# Designing a minibinder for ElaA

The target is the ElaA protein from Actinomycetota.

Target sequence: MVDPLHAAPPLGSGAAAARERRRPAAGGSRTIHRMVEVHQAGFAQLDPHTLYEVLRLRAEVFVVEQDCPYQDLDNRDVEPTALHVWSTGDGALLGYLRVLEEPDGTARIGRVVVRGAARGTGVVQRLMHAALAHIGARPSVLAAQAHLERFYARFGYRACGPGFDEDGIPHLPMRRDAD

Starting binder: MAEEFSEETGNEVLEEVDRLAEKAGAHIMKFEFDEEYELPGSSRVIVFPSGSFVVVEVQPNGKLSMFIESDFNKLGPLTKEELIKKLKEAIEAQ

All structures and binding outcomes here are computed, not measured.

## The first strand and its adjoining loop

Q: Binder His27 hydrogen-bonds to target Asp179, and binder Glu38 grazes target Gly120 and Gly122. Does His27Phe with Glu38Met weaken or strengthen the predicted association?

A: It weakens it. No reliable pose emerges, so neither substitution can be singled out. The starting binder remains the working design.

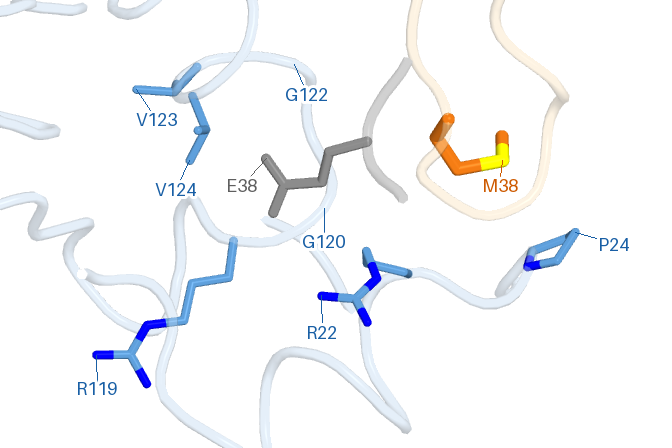
Glu38Met is overlaid on the earlier pose near target Gly120 and Gly122, with the old side chain gray, the new one orange and target residues blue. Only one of the repeated predictions is pictured each time, with dashes for its possible hydrogen bonds; the text goes by what most predictions agree on, which may be fewer bonds.

Q: Binder Glu36 forms a salt bridge with target Arg150. Does Glu36Arg improve, impair or maintain binding?

A: It is predicted to impair binding, and the pose becomes uncertain. Reversing the charge probably turns attraction into repulsion.

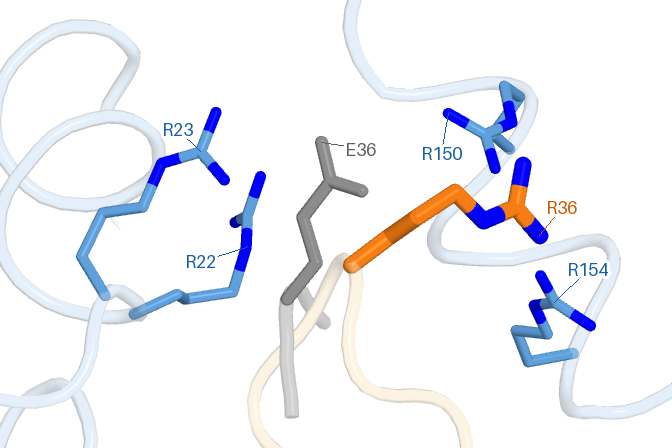
Glu36Arg is overlaid on the earlier pose near target Arg150 and Arg154.

Q: Binder Phe31 rests against target His129, Leu132 and Phe155; binder Tyr37 touches target Phe151 and hydrogen-bonds to Arg150. True or false: Phe31Gln with Tyr37Gln makes a weaker binder?

A: True, predicted binding weakens, with no dependable pose. Glutamine may be a poor replacement for aromatic packing at either site.

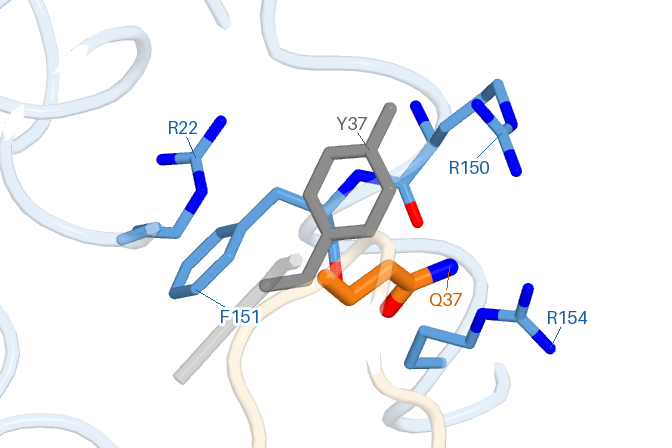
Tyr37Gln is overlaid on the earlier pose near target Arg150 and Phe151.

Q: Binder Glu32, on the first strand, and Leu75, in a later loop, lack steady target contacts. Is the effect of Glu32Lys with Leu75Glu on affinity positive, negative or null?

A: Strongly positive in the prediction, making this the working design. Lys32 grazes target Arg154, while Glu75 makes no lasting contact. The pose shifts: binder Phe33 meets target Arg154 and Phe155, and binder Tyr37 hydrogen-bonds to the target's Arg150 backbone, though binder Met29 and Leu39 lose some packing. This reseating may explain the gain, which cannot be assigned to either substitution.

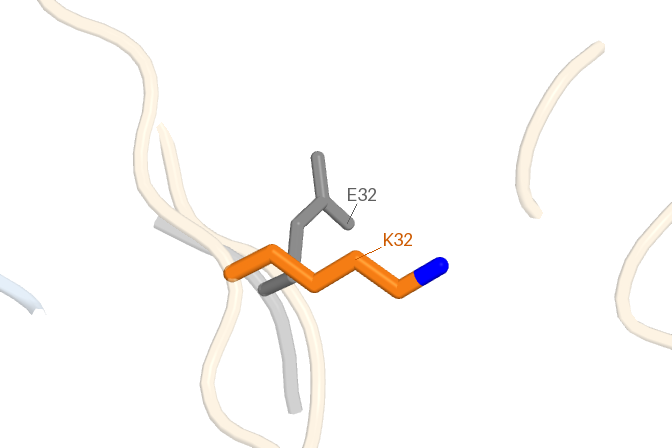
Glu32Lys is shown with no target residue close enough to draw.

Q: Binder Asp34 and Glu36 form salt bridges with target Arg154 and Arg150, respectively. Does Asp34Glu with Glu36Gln weaken or strengthen the association?

A: It greatly weakens the modelled association, leaving the pose unresolved. Lengthening one acid and neutralizing the other may disrupt their pairing with the arginines.

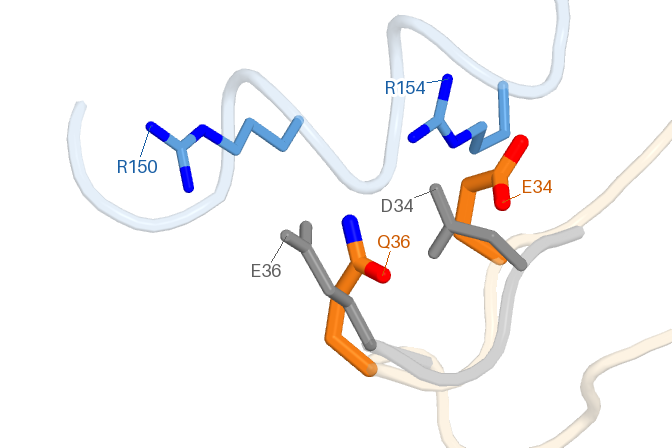
Asp34Glu and Glu36Gln are overlaid on the earlier pose near target Arg150 and Arg154.

Q: Binder Phe31 still lies against target His129, Leu132 and Phe155, while binder Glu69 and Glu75 lack steady contacts. Do Phe31Asn, Glu69Lys and Glu75Arg together improve, impair or maintain binding?

A: They are expected to impair it. The binder docks differently: Asn31 hydrogen-bonds to target His147, Lys69 pairs backbone to backbone with target Gly163, and Arg75 finds no steady partner. Losing the ring may contribute, but this design does not isolate it.

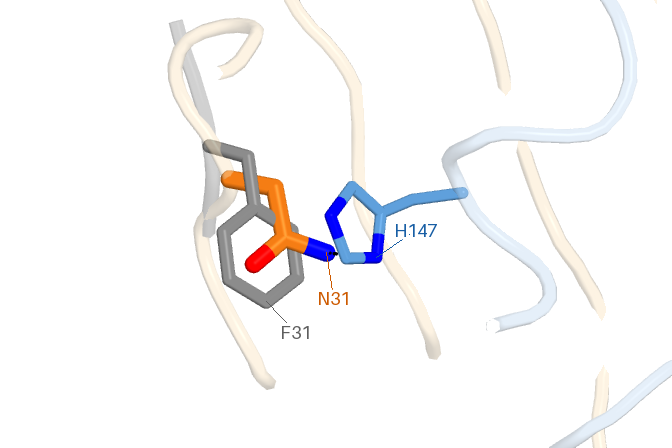
Phe31Asn is shown near target His147, with the old binder overlaid on the new pose.

Q: Binder His27 touches target Gly136 and hydrogen-bonds to Asp179. True or false: His27Phe alone makes a weaker binder?

A: False; predicted binding barely shifts, and the working design keeps histidine. Phe27 lies against target Gly136, Ala137 and Asp179, perhaps trading a hydrogen bond for comparable packing. Binder Tyr37 also loses a hydrogen bond to the target's Phe151 backbone.

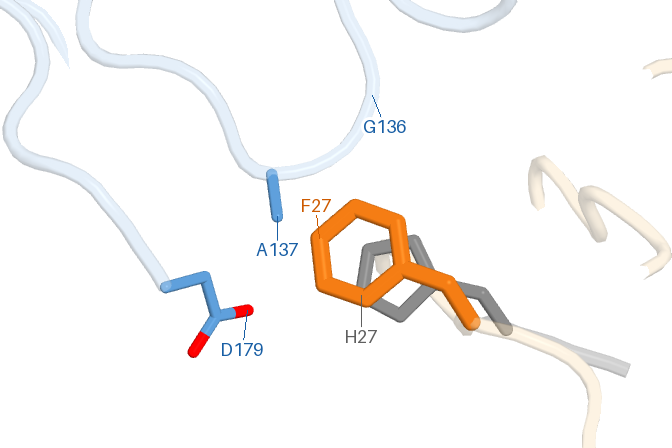
His27Phe is shown with target Gly136, Ala137 and Asp179.

Q: Binder Glu36 still pairs with target Arg150. Is the effect of Glu36Lys on affinity positive, negative or null?

A: The computed effect is strongly negative, with no trustworthy pose. As with arginine, the likely cause is a positive charge where the target favors an acid.

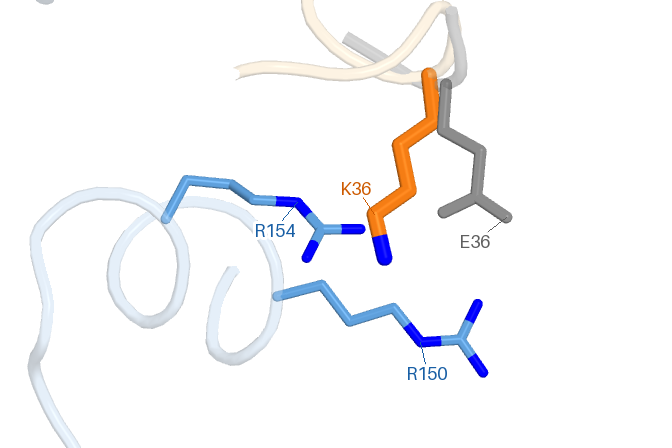
Glu36Lys is overlaid on the earlier pose near target Arg150 and Arg154.

## Around the target's Gly120 to His129 stretch

Q: Binder Leu39 touches target Thr121 and Gly122, and its backbone hydrogen-bonds to target Gln125. Does Leu39Ile weaken or strengthen the association?

A: It strengthens the predicted association and joins the working design. Ile39 keeps the hydrogen bond and now nestles against target Gly122 and Gln125. Branching nearer the backbone may fit this end of the target helix better.

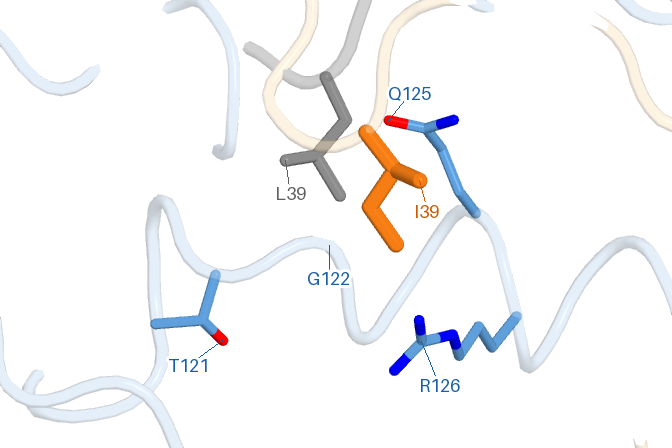
Leu39Ile is shown with target Thr121, Gly122, Gln125 and Arg126.

Q: Binder Glu38 hydrogen-bonds to the target backbone from Gly120 to Gly122, near like-charged target Glu20. Binder Glu57 grazes target His129, and binder Lys74 touches target Arg126. Do Glu38Pro, Glu57Met and Lys74Ile improve, impair or maintain binding?

A: They sharply impair predicted binding, and no pose is convincing. Proline cannot supply glutamate's hydrogen bonds and may distort the loop, though the other substitutions could also matter.

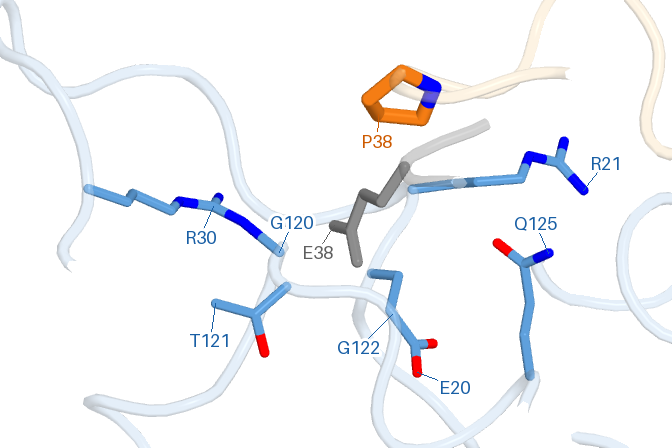
Glu38Pro is overlaid on the earlier pose near target Gly120, Thr121 and Gly122.

Q: Binder Ser43, on the second strand, hydrogen-bonds to target His129, while binder Glu36 pairs with target Arg150. True or false: Glu36Gln with Ser43Leu makes a weaker binder?

A: True, it is predicted to be much weaker, with an uncertain pose. Losing the salt bridge, the serine hydroxyl or both could be responsible.

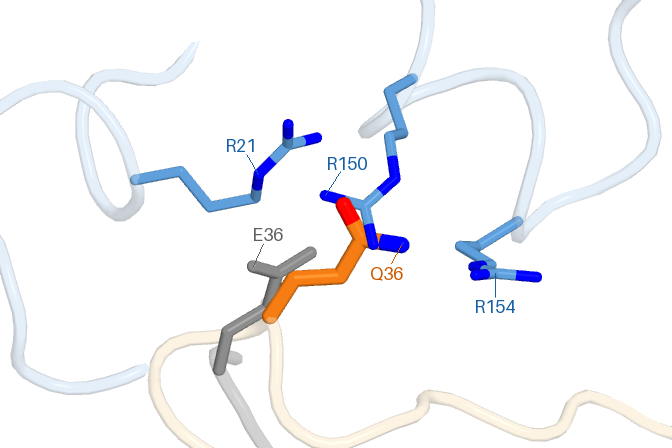
Glu36Gln is overlaid on the earlier pose near target Arg150 and Arg154.

## The binder's loops and strand edge

Q: Binder Lys32 only brushes target Arg154. Is the effect of Lys32Asp on affinity positive, negative or null?

A: Negative, as modelled. Asp32 has no steady contact and the pose shifts. Binder Met29 and Tyr37 gain packing, but binder Phe31 leaves target His129, and binder Phe33 leaves target Arg154 and Phe155. The cost therefore seems indirect.

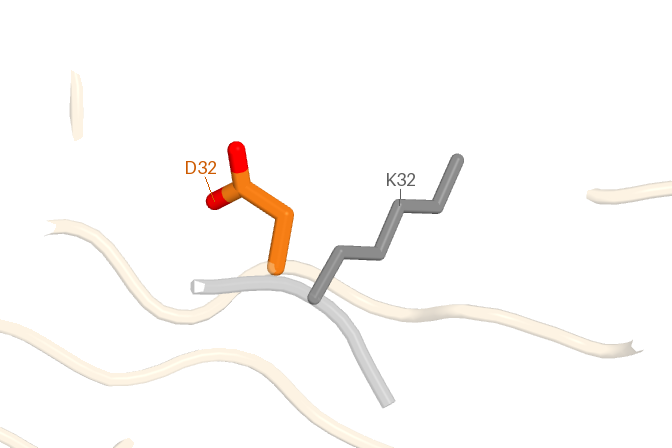
Lys32Asp is shown with the old binder overlaid on the new pose and no target residue close enough to draw.

Q: Binder Glu38 holds the target's Gly120 to Gly122 backbone, binder Asn73 lacks steady contacts, and binder Lys74 adjoins target Arg126. Do Glu38Gly, Asn73His and Lys74Arg weaken or strengthen the association?

A: They greatly weaken the predicted association, leaving no reliable pose. Glycine removes the side chain and may loosen the loop, although its share of the loss is unknown.

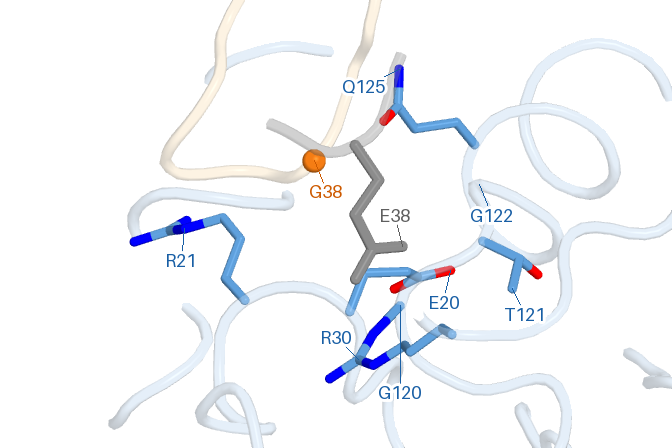
Glu38Gly is overlaid on the earlier pose near target Gly120, Thr121 and Gly122.

Q: Binder Phe33 leans on target Arg154 and Phe155. Does Phe33Ile improve, impair or maintain binding?

A: It is expected to impair binding severely. Ile33 touches the same residues, while binder Glu38 loses its hydrogen bond to target Gly120. These contacts hardly explain so large a drop; a flat ring may simply fit better.

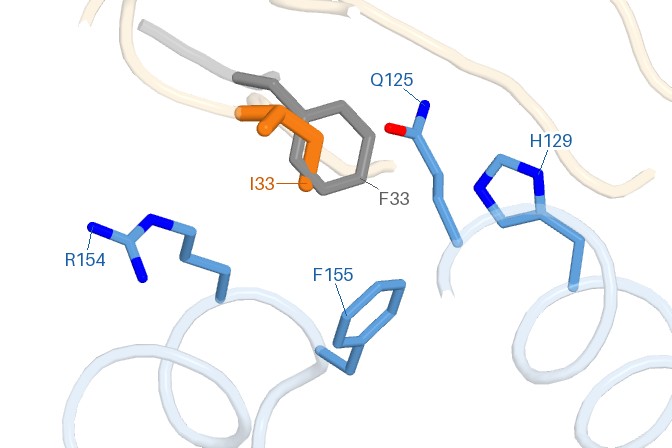
Phe33Ile is shown with target Arg154 and Phe155.

Q: Binder Lys32 brushes target Arg154; binder Tyr37 touches target Phe151 and Arg154 and hydrogen-bonds to the Arg150 backbone. True or false: Lys32Asp with Tyr37Phe makes a weaker binder?

A: False, predicted binding strengthens, and both enter the working design. Asp32 grazes target Arg154, and Phe37 contacts target Gln125, Arg150, Phe151 and Arg154. The backbone of binder Glu38 gains a hydrogen bond to target Gln125. Since Lys32Asp alone is unfavorable, the gain points to Tyr37Phe, whose ring may settle better without the hydroxyl.

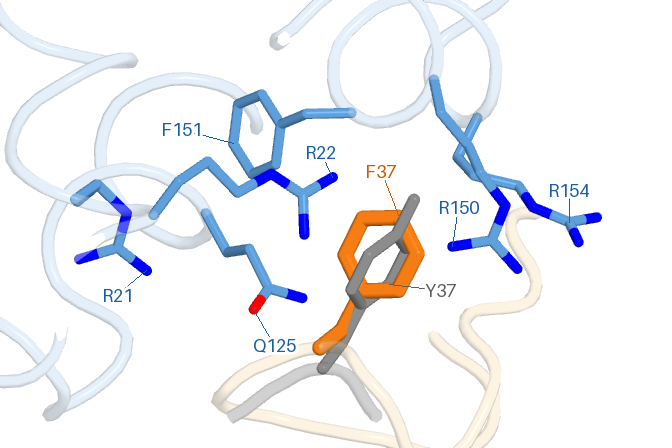
Tyr37Phe is shown with target Gln125, Arg150, Phe151 and Arg154.

Q: Binder His27 hydrogen-bonds to target Asp179, binder Asp32 grazes target Arg154, and binder Asp71 lacks steady contacts. Is the combined effect of His27Phe, Asp32Gln and Asp71Gly on affinity positive, negative or null?

A: Positive in the prediction, and all are kept. Phe27 covers target Gly136, Ala137 and Asp179, while contacts at binder positions 32 and 71 are unchanged. His27Phe alone is neutral in an earlier design, so the source of the gain is unclear.

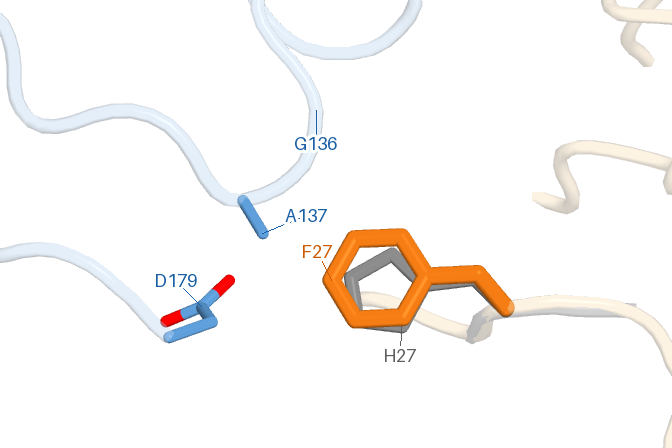
His27Phe is shown beside target Gly136, Ala137 and Asp179.

## The whole interface

The best design carries His27Phe, Glu32Gln, Tyr37Phe, Leu39Ile, Asp71Gly and Leu75Glu, and is predicted to bind far better than the start.

Its sequence: MAEEFSEETGNEVLEEVDRLAEKAGAFIMKFQFDEEFEIPGSSRVIVFPSGSFVVVEVQPNGKLSMFIESGFNKEGPLTKEELIKKLKEAIEAQ

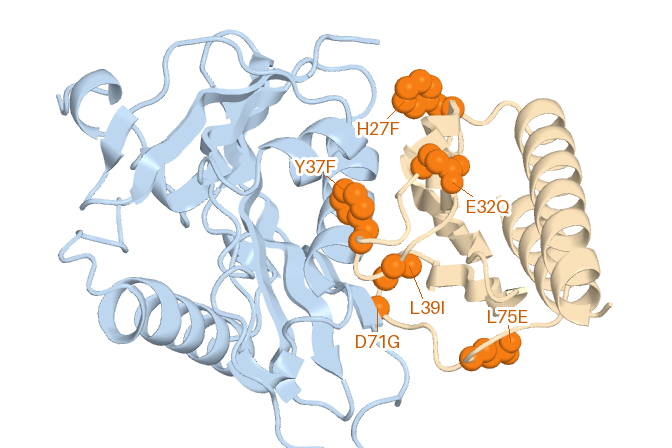
The final complex shows the target in pale blue, the binder in pale orange and side chains that differ from the start as orange spheres.

The predictions favor aromatic binder residues at 31, 33 and 37 against the target helices bearing His129, Phe151 and Phe155, with the clearest evidence for Phe33 and Phe37. They also favor an acid at binder position 36 facing target Arg150, and isoleucine at 39 beside target Gln125.

Binder Asp34, Glu38 and Ser43 appear worth keeping for their polar contacts, though they are changed only in combinations. Binder Val45, Val47, Phe53 and Val55 supply hydrophobic packing around target His129 to Ala133 but remain untested. The predictions argue against a positive charge at 36, against removing the aromatic rings, and against assuming that a lightly touching position such as 32 is free to change.